Interviewer: The target is the chromo domain of human chromodomain-helicase-DNA-binding protein 9: VEVDRVLEVSFCEDKDTGEPVIYYLVKWCSLPYEDSTWELKEDVDLAKIEEFEQLQASRPDTRRLDR

The starting minibinder is: SAEERLERELREMVEEGLRKMESEEDVYIFYNRLKLAAHMIPDELVKEAREILERVLREAYEEVPENLKPLFRELVEHFLRYFDRPFARYLQ

Computed backbone of the complex, before any changes:
């Protein structure tokens, strides 16, 4: 099954080692949103990560309306 | 204390998710963040985390946009029903 696109990112620490770990939430082609999974950065196609990051860069101010 | 830090972190995660919640996609993203957080919780804090999340998510529901509340409720109830069950935590 092929990656459709990246929906989100999370910056975590490995539970056992404390090392920083990056996960991306992946929407899979031909699967519903309920079946999305968190995948390690190294397991995700870089083109899909880049598409996600470009979309994020174009929207960060609109997502942070108040605080 | 570890419990106070845990509650602060979980509450912050939920509040951030609510601020971003504009579409059904955002509710699915939020649901998946809950699952990741549960996976990362040390085993000795799982019971405390569940109690915190039950309280925090009940409060959060009131702030969910009305058109998203049915989906939010469905996914959160499913998450909480299976939170303590090891099958999800050990299969990942």
């Amino acid at each position: 099954v092929e990656v459709d696109r990246v929906l989100e990112v999370s910056f975590c620490e490995d539970k056992d080692t404390g090392e920083p770990v990056i996960y991306y939430l992946v929407k899979w082609c031909s699967l519903p949103y309920e079946d999305s999974t968190w995948e390690l950065k190294e397991d995700v196609d870089l083109a899909k990560i880049e598409e996600f990051e470009q979309l994020q860069a174009s929207r960060p101010d609109t997502r942070r309306l108040d605080r | 204390s570890a419990e106070e830090r845990l509650e602060r972190e979980l509450r912050e995660m939920v509040e951030e998710g609510l601020r971003k919640m504009e579409s059904e996609e955002d509710v699915y993203i939020f649901y998946n963040r809950l699952k990741l957080a549960a996976h990362m919780i040390p085993d000795e804090l799982v019971k405390e985390a569940r109690e915190i999340l039950e309280r925090v998510l009940r409060e959060a529901y009131e702030e969910v946009p009305e058109n998203l509340k049915p989906l939010f409720r469905e996914l959160v109830e499913h998450f909480l029903r299976y939170f303590d069950r090891p099958f999800a935590r050990y299969l990942q």

Designer: Every structure and binding outcome here is computed, with nothing measured.

Interviewer: What is your best estimate: does Y28I+N32F strengthen, weaken or preserve binding?

Designer: Weakens it, by this prediction. In the binder's second helix, I28 still touches target Y33 but loses target E34. F32 keeps the asparagine's contacts with target L25 and W38 and adds E34 and S36. However, binder E25 loses its hydrogen bond to target Y33, and binder R33 leaves target W38, which may outweigh the added packing.

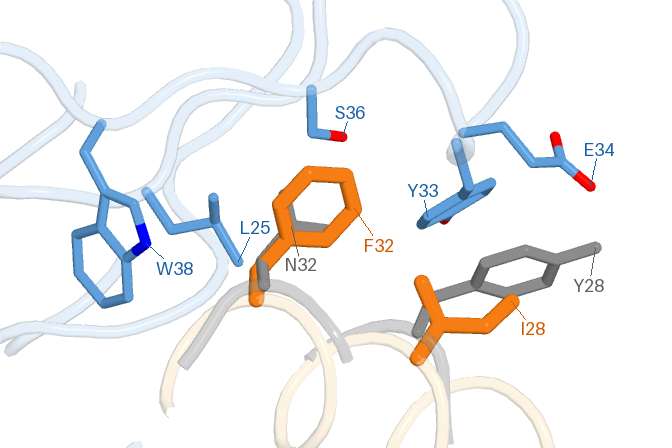
Y28I+N32F beside target L25, Y33, E34 and W38, with old side chains gray, new ones orange and target residues blue. These views use one predicted model apiece and draw its polar contacts as dashes; some don't hold up in repeat predictions, and the text doesn't count them.

Interviewer: Could E25D+M40W give the binder a tighter hold?

Designer: No, a far looser predicted hold. Binder E25 normally forms a salt bridge with target R5 and a hydrogen bond with target Y33, while binder M40 rests on target C12 and Y23. Aspartate may be too short or tryptophan too bulky, but the mutant has no reliable placement to inspect.

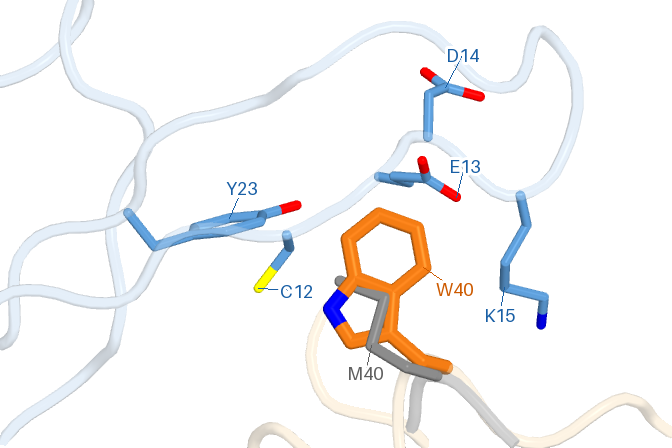
M40W near target C12, K15 and Y23.

Interviewer: Would N32Y+Q92V make the binder better?

Designer: Probably not; it looks unchanged. Y32 adds hydrogen bonds to the target backbone at E34 and S36, and loop residue V92 finds target W38. Losses at target L25, S10 and C12 may offset those gains. The starting design remains the incumbent.

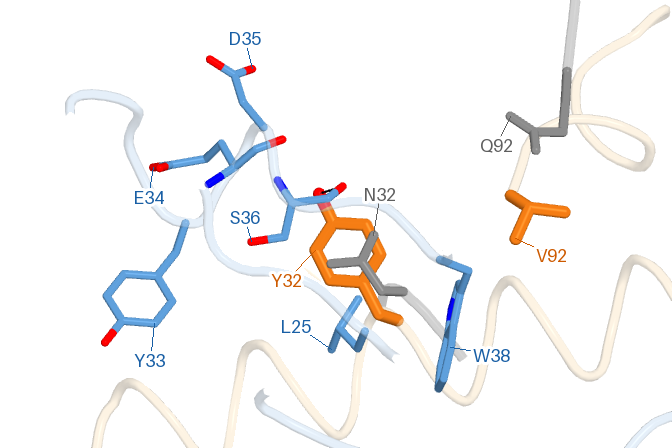
N32Y+Q92V with target L25, E34, S36 and W38.

Interviewer: Can N32V+M40P out-bind the incumbent?

Designer: No, it is predicted to fall far short. Both mutations replace second-helix residues that touch the target, and no convincing complex emerges. Proline disrupts helical hydrogen bonding and valine favors helices poorly, so the helix itself may suffer.

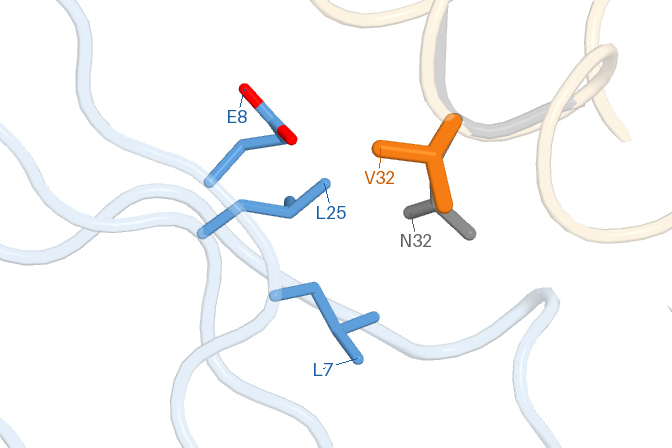
N32V near target L7, E8 and L25, with the old binder laid onto the new pose.

Interviewer: Is E25D+L36I favorable or unfavorable for binding?

Designer: Strongly unfavorable, as modelled. The docking is uncertain, so I can only infer why. D25 may fail to reach target R5, while isoleucine, branching nearer the backbone, may fit target C12 and W38 less well than leucine.

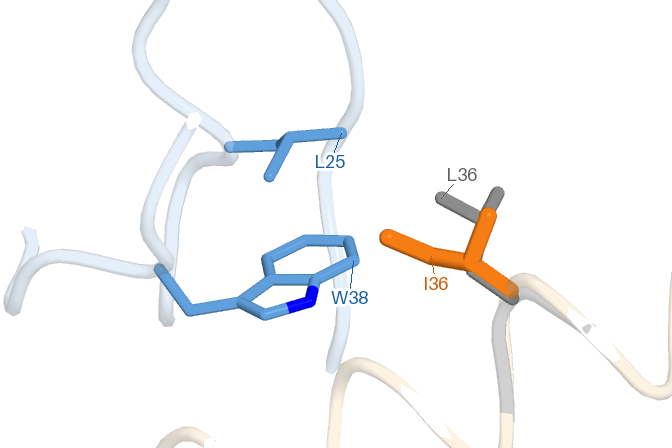
L36I near target L25 and W38, with the old binder superimposed on the new pose.

Interviewer: Do you expect N32H+V64A to strengthen, weaken or preserve binding?

Designer: Strengthen it greatly, by this prediction, making this mutant the incumbent. H32 keeps the packing against target L25 and the backbone hydrogen bond with W38. It trades packing on target W38 for S36 and adds a hydrogen bond to the backbone of target Y33. A compact polar ring plausibly suits this mix of greasy side chains and exposed backbone. Binder loop position 64 makes no lasting contact either way, but its contribution cannot be separated.

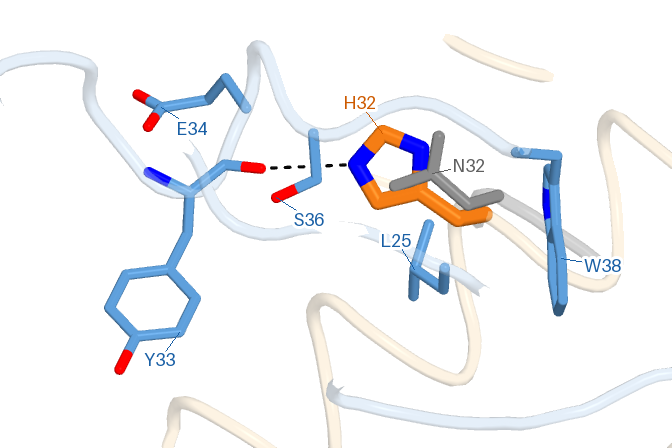
N32H among target L25, Y33, S36 and W38.

Interviewer: Could E22D+H32M tighten the hold?

Designer: No, the predicted hold is looser. Shortening binder loop residue E22 costs its salt bridge with target R63. M32 lies against target L25, E34 and W38 but loses histidine's hydrogen bond to the Y33 backbone. Either polar loss could matter.

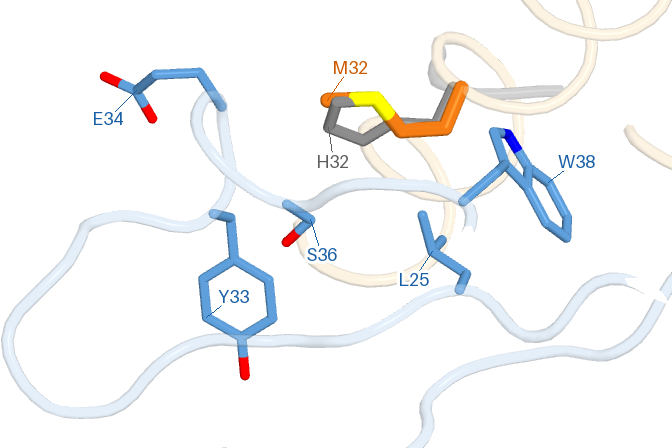
H32M beside target L25, Y33, E34 and W38.

Interviewer: Would L18H+M21D improve the binder?

Designer: Probably not; it looks worse. Position 18, in the first helix, has no steady target contact before or after, and loop position 21 gives up only a glancing touch on target R64. The cost may be indirect, since binder K20 loses its salt bridge with target E8.

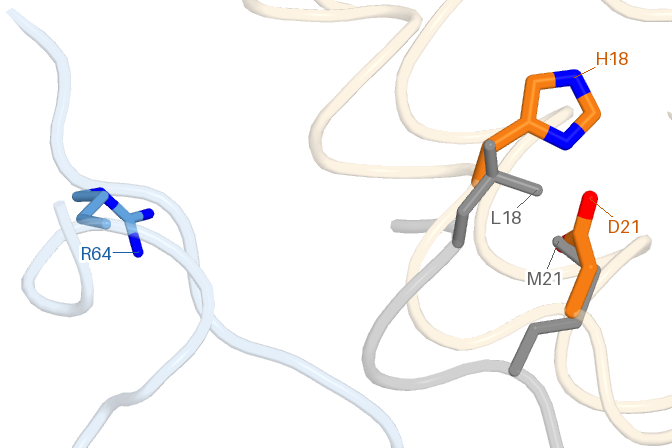
L18H+M21D with target R64.

Interviewer: Can K20R+R58E out-bind the incumbent?

Designer: Yes, it is predicted to, and both mutations carry forward. R20, in the first helix, keeps lysine's salt bridge with target E8 but drops a backbone hydrogen bond with target R63. Position 58, in the third helix, stays off the interface. These contacts don't explain the gain.

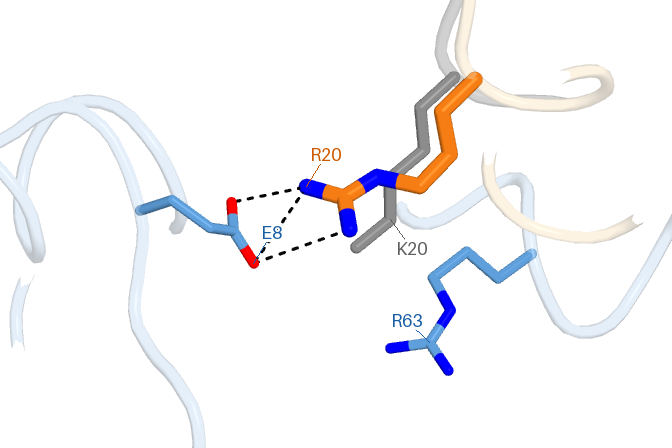
K20R with target E8 and R63.

Interviewer: Is H32N+E58R favorable or unfavorable?

Designer: Strongly unfavorable, in the prediction. Restoring asparagine removes the contact with target S36 and the hydrogen bond to the target Y33 backbone, while R58 has no steady target partner. That supports a role for histidine, although two positions again change together.

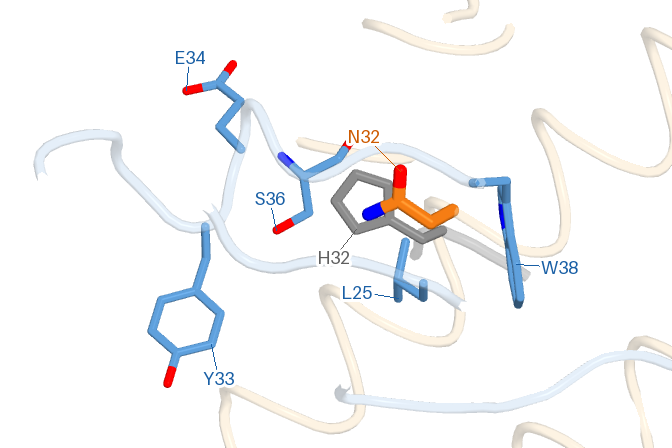
H32N among target L25, Y33, S36 and W38.

Interviewer: By your estimate, does H78N+P86T strengthen, weaken or preserve binding?

Designer: Strengthens it, as computed, and this becomes the incumbent. Both sit in the fourth helix. N78 makes a hydrogen bond to target E34, where histidine has no steady contact. Binder Y31 now also leans on that glutamate, and binder H32 bonds to its backbone. T86 stays off the target, though replacing proline might help the helix.

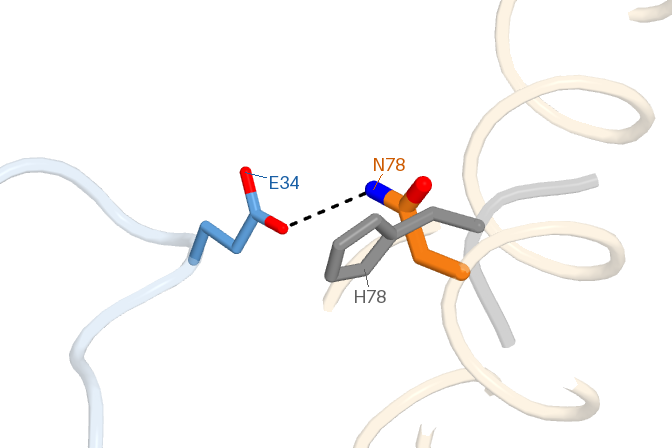
H78N with target E34.

Interviewer: Could R20Q+H32F give a tighter hold?

Designer: No, a much looser one is expected. Neutral Q20 loses the salt bridge with target E8 and rests against target R64. F32 keeps the packing and the backbone bond with target W38, but its ring cannot hydrogen-bond to the backbone of target Y33 and E34. Ring shape alone seems insufficient, though Q20 may share the blame.

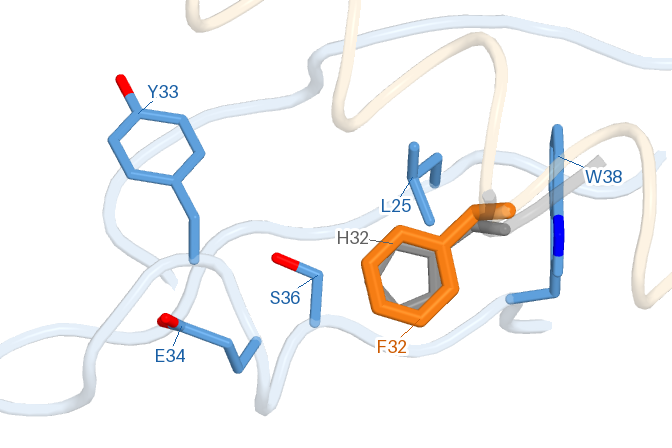
H32F beside target Y33, E34, S36 and W38.

Interviewer: Would R20K+E25D make the binder better?

Designer: Probably not; it looks far worse. Both charges are preserved, yet K20 loses the salt bridge with target E8 and sits near the like-charged target R67. D25 still touches target Y33 but loses the hydrogen bond to it and the salt bridge with target R5. Reach appears to matter alongside charge.

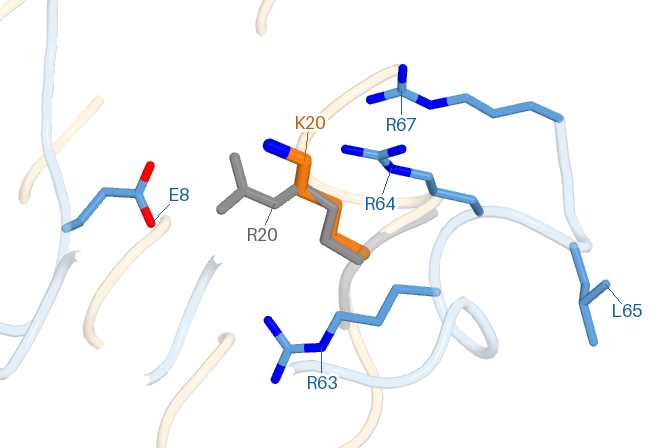
R20K with target E8, R63 and R67.

Interviewer: Can E16Y+H32V out-bind the incumbent?

Designer: No, it is predicted to fall far short. In the incumbent, first-helix E16 only grazes target R64, whereas H32 bonds to the target backbone in ways valine's side chain cannot. That makes H32V the likelier cause, but the mutant's placement is too uncertain to confirm it.

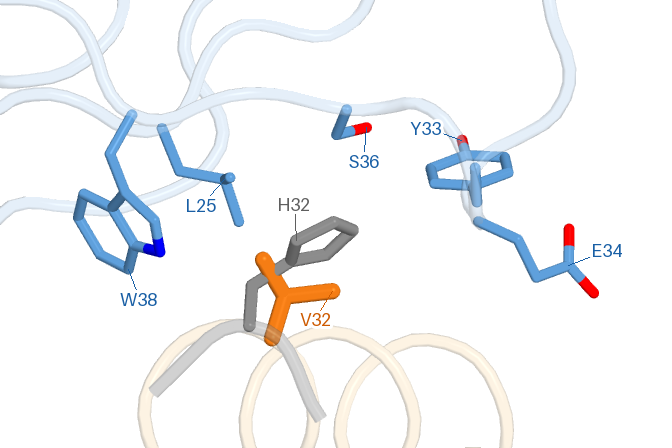
H32V near target L25, Y33, E34 and W38.

Interviewer: Which design comes out best overall?

Designer: The one carrying K20R+N32H+R58E+V64A+H78N+P86T. It has a confidently modelled interface and is predicted to bind far better than the start: SAEERLERELREMVEEGLRRMESEEDVYIFYHRLKLAAHMIPDELVKEAREILERVLEEAYEEAPENLKPLFRELVENFLRYFDRTFARYLQ

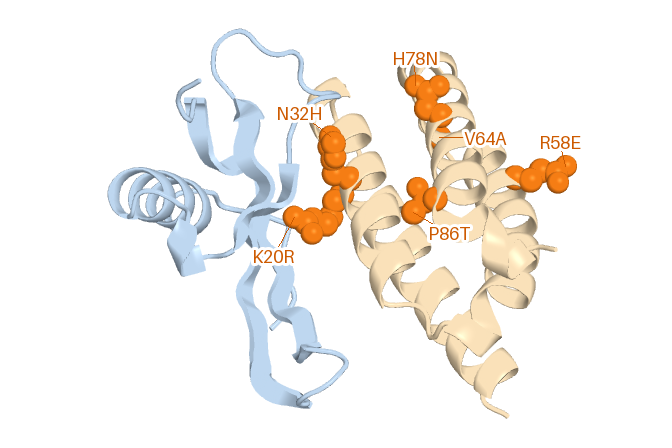
The final complex, with the target pale blue, the binder pale orange and side chains that differ from the start as orange spheres.

Interviewer: What does this target want from a binder?

Designer: The predictions favor an interface carried by the second helix. Binder Y28, I29, L36 and M40 supply aromatic and greasy packing against target Y33, L7, L25, W38 and C12. At binder position 32, they favor histidine, which both packs and hydrogen-bonds to the target backbone.

Around that core, they favor matched charges with enough reach: binder E25 for target R5, binder D26 for target R63, and binder R20 and R33 for target E8. Binder Y31 and N78 offer target E34 a ring and an amide.

They argue against shortening binder E25, putting phenylalanine, methionine or valine at 32, or placing proline in the contact helix. Because the mutations come in pairs, each single-position preference remains an inference.